# Fitting a nanobody to a HicA family toxin

A tyrosine stands out on the target surface studied here, the only aromatic residue in a largely helical site rich in acidic side chains. The target is a HicA family toxin from a type II toxin-antitoxin system of Rhodocyclales, and the binder is a nanobody (VHH) of 116 residues. All structures and effects on binding described here are computed, not measured.

Target sequence: MSNKAKQVARLRSLPADFTWDEATRLLKLCGFEQLKSKGGSGRKFRHGSGVKFFAHEPHPEPILKKYALEDLIEALQNAGEIE

Starting nanobody: QVQLQESGGGLVQPGGSLRLSCAASGDISSFKALGWYRQSPGKQRELVATIFSSGNTLHVYSVKGRFTISRENAKNAWYLQMNSLKPEDTGVYYCHARDNDAKESWGQGTQVTVSS

Structure prediction before any mutation:
């Protein structure tokens, strides 16, 4: 099973311990690039198709909330990278 | 503030079907995500399915292929069609809505029991 496929399977289980590093790695594997940010915790990503994803980098714990995981899944679906 | 009310729960045999309905007191077209969660005895509430404002859906692995979420904006309602029910699907099912500011609204819950 590919690293992308393993990460997608993990994300779809909506785990309570999904990290920011896991999210950014998965976005990169799926063809998103991180755009420059200007202060604050907001982070922006763009896919070659034009699909964008925005999230706040979590602090102090690097763990994403479930709604952020849902939104990440939707962004990957919109980009055509997952079903 | 939007109020949510579930209906359609009950007792059903394994392999059976139920359709849950969530009725909202106001316009649902502006919510980012509409969903269903469930809570089994002794466990935490878990996501079952979500339908996004884009029309995309998300079903957790354990229900994919058996449950289908849908929405009717004109009726301010969304639904969970549950087919091929199993005893492990037993629990209290809650409808859920999340707006663009990540503010959540929850229903009161409806019991689903899958038992012979």
């Amino acid at each position: 099973m590919s690293n992308k496929a393993k990460q997608v399977a993990r994300l779809r289980s909506l785990p309570a311990d999904f990290t920011w590093d896991e999210a950014t790695r998965l976005l990169k594997l799926c063809g998103f690039e991180q755009l420059k940010s200007k202060g604050g915790s907001g982070r922006k990503f763009r896919h070659g198709s034009g699909v964008k994803f925005f999230a706040h980098e979590p602090h102090p714990e690097p763990i994403l909330k479930k709604y952020a995981l849902e939104d990440l899944i939707e962004a990957l679906q919109n980009a055509g990278e997952i079903e | 503030q939007v109020q949510l009310q579930e209906s359609g729960g009950g007792l059903v045999q394994p392999g059976g079907s139920l359709r849950l309905s969530c009725a909202a007191s106001g316009d649902i077209s502006s919510f980012k995500a509409l969903g269903w969660y469930r809570q089994s005895p002794g466990k935490q509430r878990e996501l079952v399915a979500t339908i996004f404002s884009s029309g995309n859906t998300l079903h957790v692995y354990s229900v994919k292929g058996r449950f289908t979420i849908s929405r009717e904006n004109a009726k301010n309602a969304w639904y969970l069609q549950m087919n091929s029910l199993k005893p492990e699907d037993t629990g209290v099912y809650y409808c859920h809505a999340r707006d663009n500011d990540a503010k959540e609204s929850w229903g009161q819950g409806t019991q689903v029991t899958v038992s012979s």

Residues are numbered sequentially along each chain, rather than by an antibody scheme. The target's tyrosine, Tyr67, lies against Arg98 and Ala102 of the binder's CDR3 loop. Arg98 also forms salt bridges with the target's Glu70 and Asp71, while Lys32 of CDR1 pairs with its Glu74.

In CDR2, Phe52 rests on the target's Glu70 and Glu74, Ser54 hydrogen-bonds to Glu74, and Leu58 touches its Ile73. Asn56 of the same loop lies against the target's Gln77 and hydrogen-bonds to its Asn78, and the binder's Thr57 makes a backbone hydrogen bond to Gln77. From the framework, Leu47 meets the target's Leu14, and Lys64 sits near the like charge of its Arg12.

Each design adds a mutation to the reference, meaning the best design so far, and is ranked against it. The starting nanobody is the first reference.

## 1. T50F

T50F, in CDR2, ranks lower than the reference. The original threonine only grazes the target's Glu70, and with phenylalanine the complex cannot be modelled with confidence. A plausible reading is that a bulky, nonpolar ring is a poor neighbour for a carboxylate. Thr50 stays.

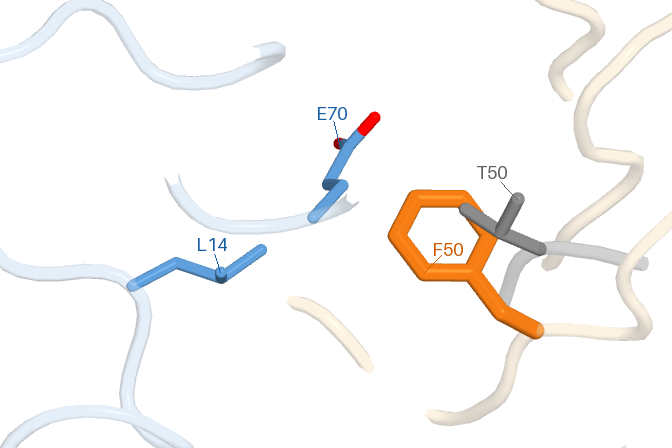
T50F near the target's Leu14 and Glu70, with the old side chain in gray, the new one in orange and target residues in blue. Throughout, dashed lines are the polar contacts of just the one model drawn; the description keeps to bonds found in a majority of the models.

## 2. S54H

The CDR2 mutation S54H also ranks lower and is dropped. Serine's hydroxyl hydrogen-bonds to the target's Glu74, whereas the histidine design has no reliable pose. Histidine can donate a hydrogen bond too, but its longer reach may put the donor in the wrong place.

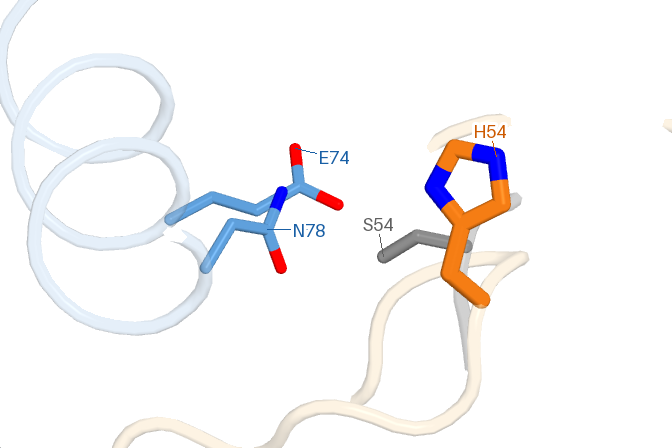
S54H with the target's Glu74 and Asn78.

## 3. A102F

With A102F in CDR3, the design ranks far lower. Alanine's methyl group rests on the target's Tyr67. Phenylalanine could in principle stack there, yet no dependable arrangement of the chains emerges. Its size or its wholly nonpolar ring may be at fault, and the reference keeps alanine.

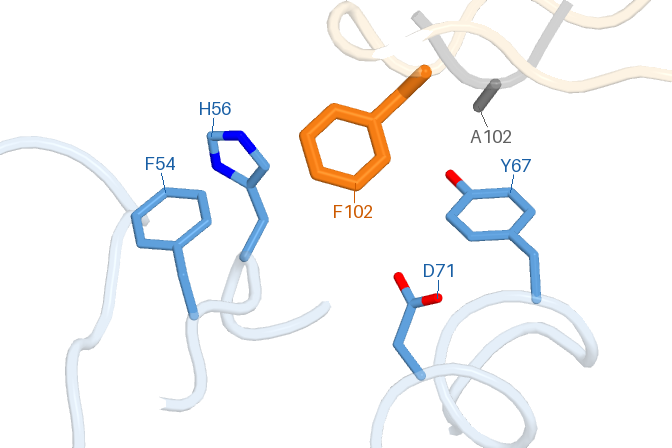
A102F among the target's Phe54, His56, Tyr67 and Asp71.

## 4. F52Y

F52Y adds a hydroxyl to a CDR2 ring, and the design ranks lower. Phe52 lies across the target's Glu70 and Glu74, whose side chains offer nonpolar methylene groups as well as charged tips. The tyrosine design cannot be placed with confidence, perhaps because the hydroxyl lacks room or is costly to bury. Phenylalanine stays.

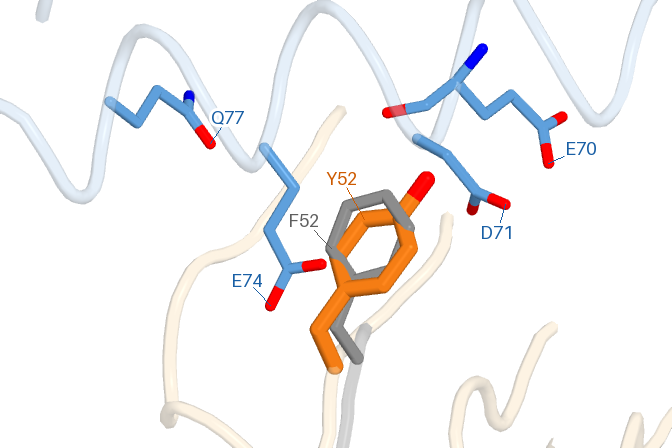
F52Y beside the target's Glu70, Asp71, Glu74 and Gln77.

## 5. T50Y

A much lower rank follows from T50Y, which is set aside. Threonine's glancing contact with the target's Glu70 gives way to a complex too uncertain to interpret. Tyrosine offers the hydroxyl that phenylalanine lacks and still does not help, suggesting that bulk is a problem for both rings at this CDR2 position.

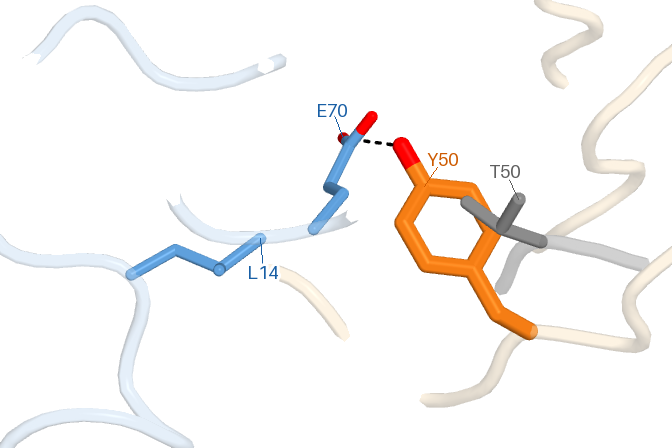
T50Y with the target's Leu14 and Glu70.

## 6. F52N

F52N ranks far below the reference and is not kept. A short amide replaces the CDR2 ring that covers the target's Glu70 and Glu74, and no trustworthy pose results. A polar group might seem a natural partner for glutamates, but the broad face of the ring appears to matter more.

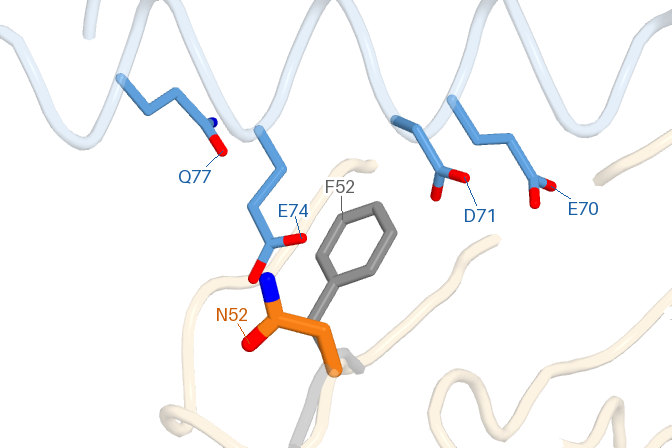
F52N laid onto the earlier design's pose, with the target's Glu70, Asp71, Glu74 and Gln77.

## 7. N100R

N100R, in CDR3, leaves the rank essentially unchanged. Neither asparagine nor arginine makes a lasting contact with the target. Elsewhere, the binder's Lys32 gains a salt bridge to the target's Asp71, with no evident benefit. Extra positive charge without a partner seems to offer little, even against an acidic site, and the reference remains as it is.

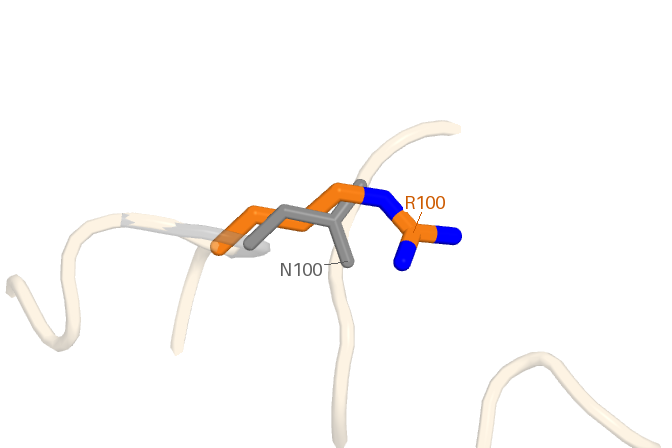
N100R, with no target residue close enough to be drawn.

## 8. F52R

The F52R design ranks much lower. Arginine might be expected to pair with the target's Glu70 or Glu74, which Phe52 touches, but the chains find no convincing fit. Complementary charge on a flexible side chain apparently cannot stand in for a rigid, nonpolar ring in this part of CDR2. The mutation is discarded.

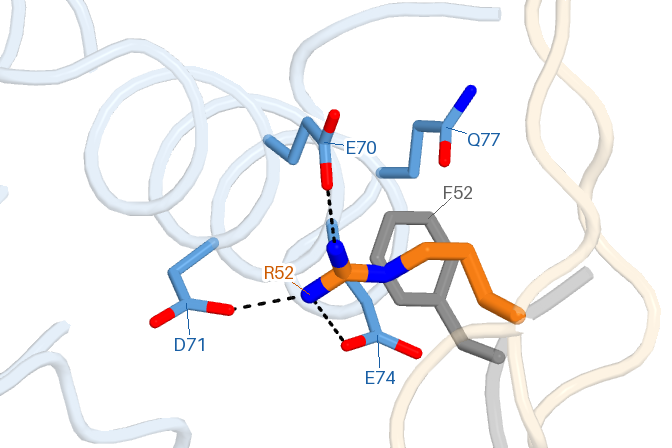
F52R near the target's Glu70, Asp71, Glu74 and Gln77.

## 9. K103E

Reversing a CDR3 charge with K103E lowers the rank. Lys103 has no persistent contact with the target, and the glutamate design has no reliable pose, so contacts do not explain the result. Longer-range repulsion from the acidic site or a change in loop shape is possible. Lysine is retained.

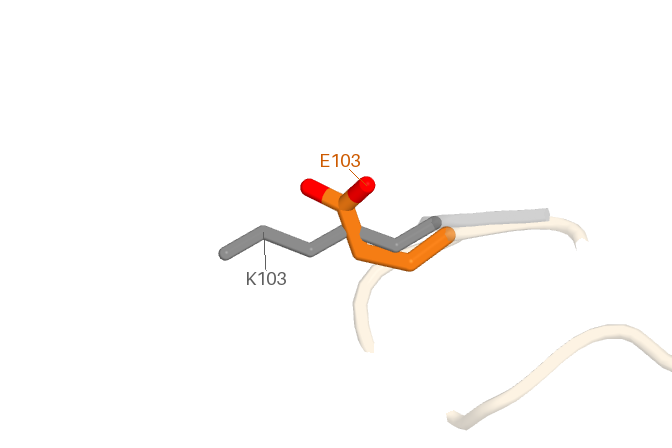
K103E, with no target residue near enough to appear.

## 10. F52Q

F52Q ranks far lower and is rejected. Glutamine reaches further than asparagine, yet it too leaves the complex uncertain when it replaces the ring lying on the target's Glu70 and Glu74. Every replacement so far makes this CDR2 position more polar, which points to a preference for a plain hydrophobic surface.

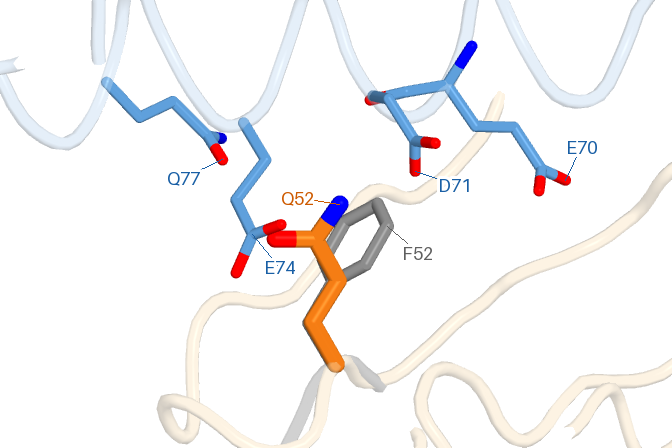
F52Q overlaid on the earlier design's pose, with the target's Glu70, Asp71, Glu74 and Gln77.

## 11. A102G

Removing a methyl group with A102G sends the design much lower in rank. Glycine has no side chain to take over alanine's contact with the target's Tyr67, and the binder can no longer be positioned reliably. Lost packing and a more flexible CDR3 could both contribute. The starting nanobody is still the reference.

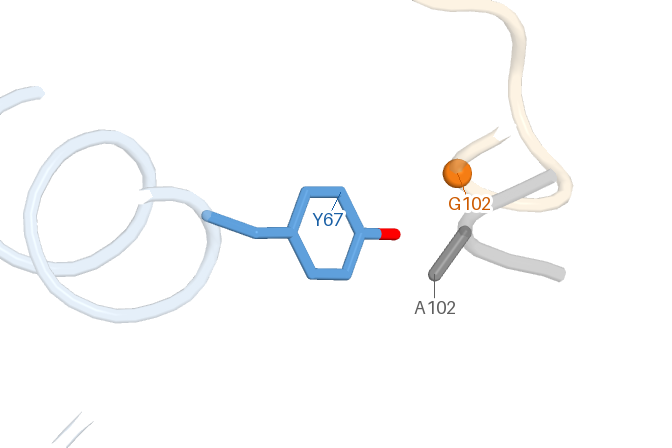
A102G beside the target's Tyr67.

## 12. L58F

L58F, in CDR2, ranks higher than the reference. Leucine touches only the target's Ile73, while phenylalanine keeps that contact and extends to its Arg12 and Leu14. Those side chains can form a largely nonpolar patch, since arginine carries a hydrocarbon stem beneath its charge. Fuller coverage of the patch probably accounts for the predicted gain in binding. This design becomes the reference, and Phe58 is carried forward.

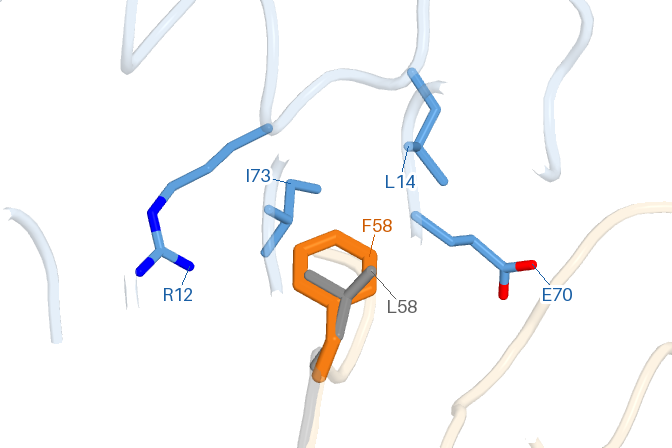
L58F with the target's Arg12, Leu14, Glu70 and Ile73.

## 13. T50D

Against the new reference, T50D ranks lower. In that reference, Thr50 hydrogen-bonds to the target's Glu70, and aspartate replaces this bond with a negative charge close to the same carboxylate. Repulsion is the likely cost.

The binder's Tyr37 gains a hydrogen bond to Glu70, and its Lys64 a salt bridge to the target's Glu83, but these do not make up the difference. Threonine, small and neutral, stays.

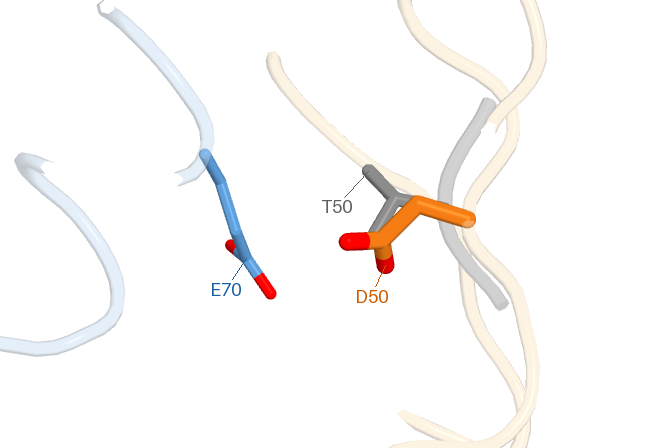
T50D next to the target's Glu70.

## 14. F58D

F58D gives a lower-ranking design. Aspartate still touches the target's Arg12 and Ile73 and adds a salt bridge to Arg12, but it loses the ring's contact with the target's Leu14.

Other contacts rearrange. The binder's Phe52 reaches the target's Ile73, its Asn56 hydrogen-bonds to the target's Gln77, and its Lys64 pairs with the target's Glu83. Meanwhile the target's Glu70 loses packing from the binder's Leu47 and the hydrogen bond from Thr50. On balance, a salt bridge seems a poor trade for covering the nonpolar patch, and Phe58 is kept.

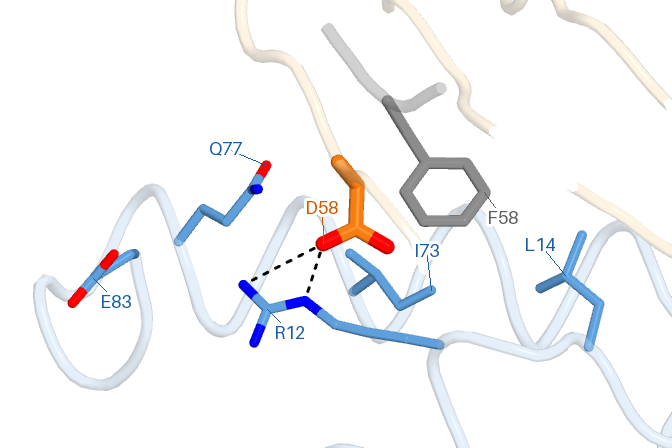
F58D among the target's Arg12, Leu14, Ile73, Gln77 and Glu83.

## 15. A102H

With A102H in CDR3, the design ranks far higher. Histidine lies against the target's Tyr67 just as alanine does, so the contact partners alone do not explain the gain. Its compact, polar ring may offer the tyrosine more surface than a methyl group while suiting the nearby acidic residues better than phenylalanine. The design becomes the reference, now carrying both Phe58 and His102.

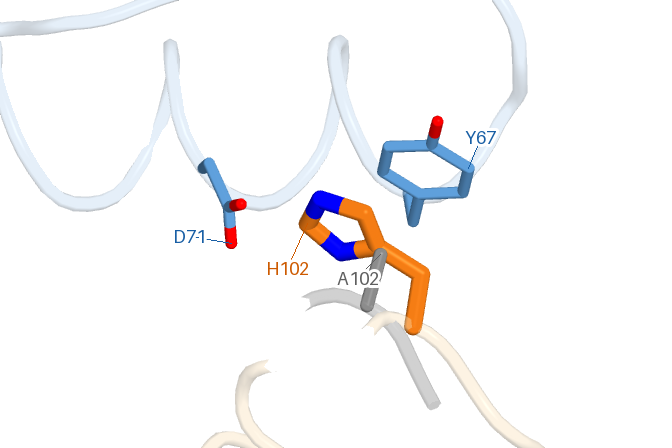
A102H with the target's Tyr67 and Asp71.

## 16. R98H

The CDR3 mutation R98H ranks far lower. Arginine lies along the target's Tyr67 and forms salt bridges with its Glu70 and Asp71. Histidine touches the target's Lys66, Tyr67 and Glu70 and hydrogen-bonds to Glu70, but the salt bridges from this position vanish and the binder shifts.

In the new pose, the binder's Lys32, Phe52 and Lys64 gain contacts with the target's Asp71, Ile73 and Glu83, respectively, and Lys64 is no longer near the target's Arg12. The binder's Thr50 loses its hydrogen bond to Glu70, and its Asn56 no longer rests on the target's Gln77. A shorter, mostly neutral side chain probably cannot anchor the acidic cluster as arginine does, and Arg98 stays.

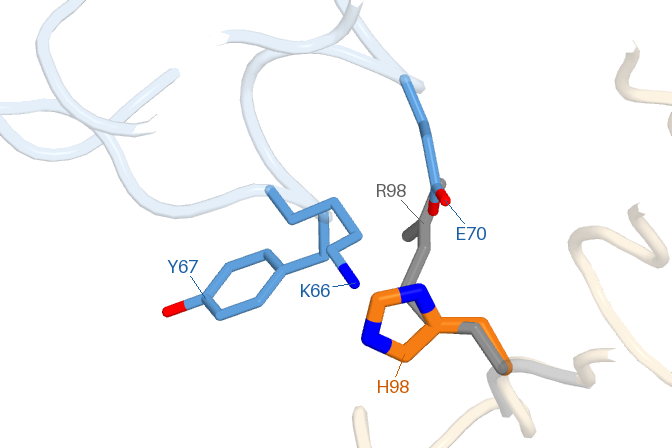
R98H with the old binder laid onto the new pose, showing the target's Lys66, Tyr67 and Glu70.

## 17. H102F

Exchanging rings through H102F drops the design far below the reference. Histidine sits against the target's Tyr67, whereas phenylalanine again yields no dependable complex. Aromatic character alone is evidently insufficient, and histidine's smaller size or its ring nitrogens may be what this CDR3 position needs. His102 is retained.

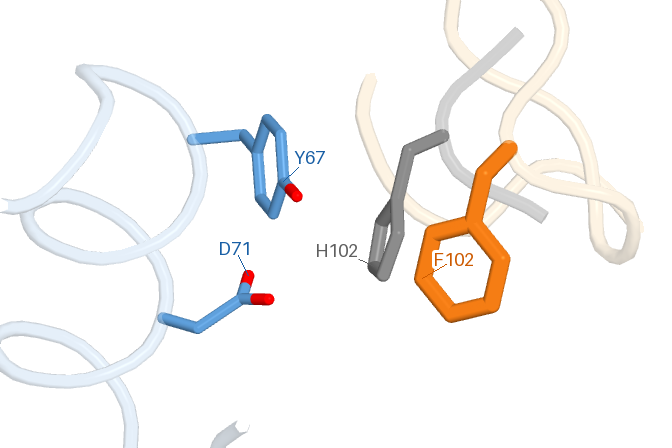
H102F laid onto the earlier design's pose, with the target's Tyr67 and Asp71.

## 18. F52Y

F52Y, now made alongside Phe58 and His102, ranks much lower. Phe52 still rests on the target's Glu70 and Glu74 in the reference, and adding the hydroxyl once more leaves the pose unresolved. Gains elsewhere do not make tyrosine acceptable, which suggests a local constraint. The reference is unchanged.

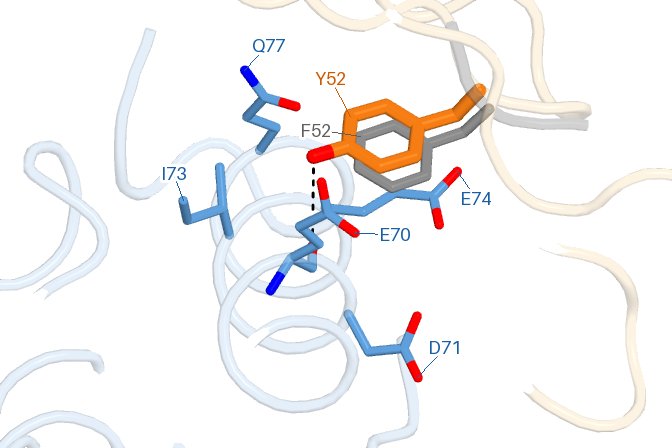
F52Y with the target's Glu70, Asp71, Ile73, Glu74 and Gln77.

## 19. F58V

The F58V design ranks far lower and is not adopted. Valine keeps contact with the target's Arg12 and Ile73 but misses its Leu14, and the binder's Thr50 loses its hydrogen bond to the target's Glu70. New salt bridges from the binder's Lys64 and Glu104 to the target's Glu83 and Lys66, respectively, do not compensate. Leucine, aspartate and valine all fall short of Leu14 and all rank below phenylalanine, so reach across the patch appears to matter.

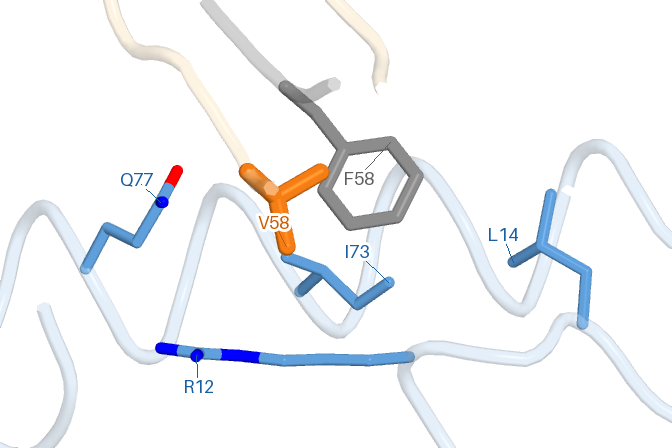
F58V near the target's Arg12, Leu14, Ile73 and Gln77.

## The final design and what this target wants

The best design combines L58F and A102H. It ranks far higher than the starting nanobody, and its interface is predicted with moderate confidence.

Final sequence: QVQLQESGGGLVQPGGSLRLSCAASGDISSFKALGWYRQSPGKQRELVATIFSSGNTFHVYSVKGRFTISRENAKNAWYLQMNSLKPEDTGVYYCHARDNDHKESWGQGTQVTVSS

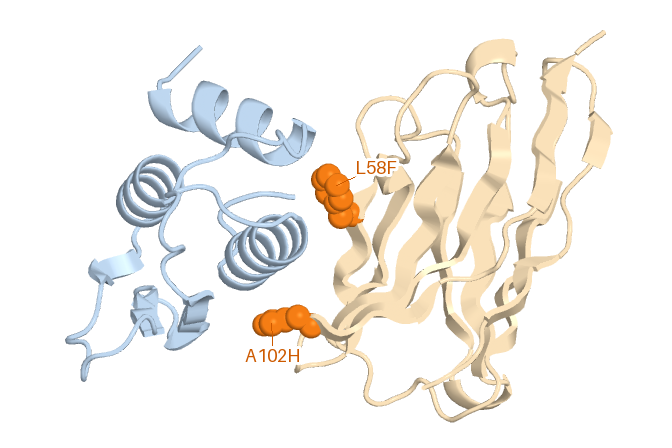
The whole final complex, with the target in pale blue, the binder in pale orange and the side chains changed by L58F and A102H as orange spheres.

The predictions favor a binder that meets the target's acidic helix with well-placed positive charges and hydrogen-bond donors. The binder's Arg98 supplies a long, charged side chain for the target's Glu70 and Asp71, and the small hydroxyl residues Thr50 and Ser54 serve Glu70 and Glu74. The binder's Lys32, Leu47, Asn56 and Thr57 also make contacts, though no mutation tests their importance.

Rings at binder positions 52, 58 and 102 each have a distinct role. Position 52 favors an unadorned phenylalanine over the target's glutamates. Position 58 favors a ring broad enough to span the target's Arg12, Leu14 and Ile73. Against the target's Tyr67, position 102 favors histidine, with alanine well behind and both glycine and phenylalanine poorer still.

On the binder, the predictions argue against large rings or negative charge at position 50, histidine at 54 or 98, polar replacements at 52, smaller side chains at 58 and glutamate at 103. Several lower-ranking designs gain salt bridges, so a new charge pair is no guarantee of stronger predicted binding. Each side chain has to suit the shape and polarity of the surface it meets.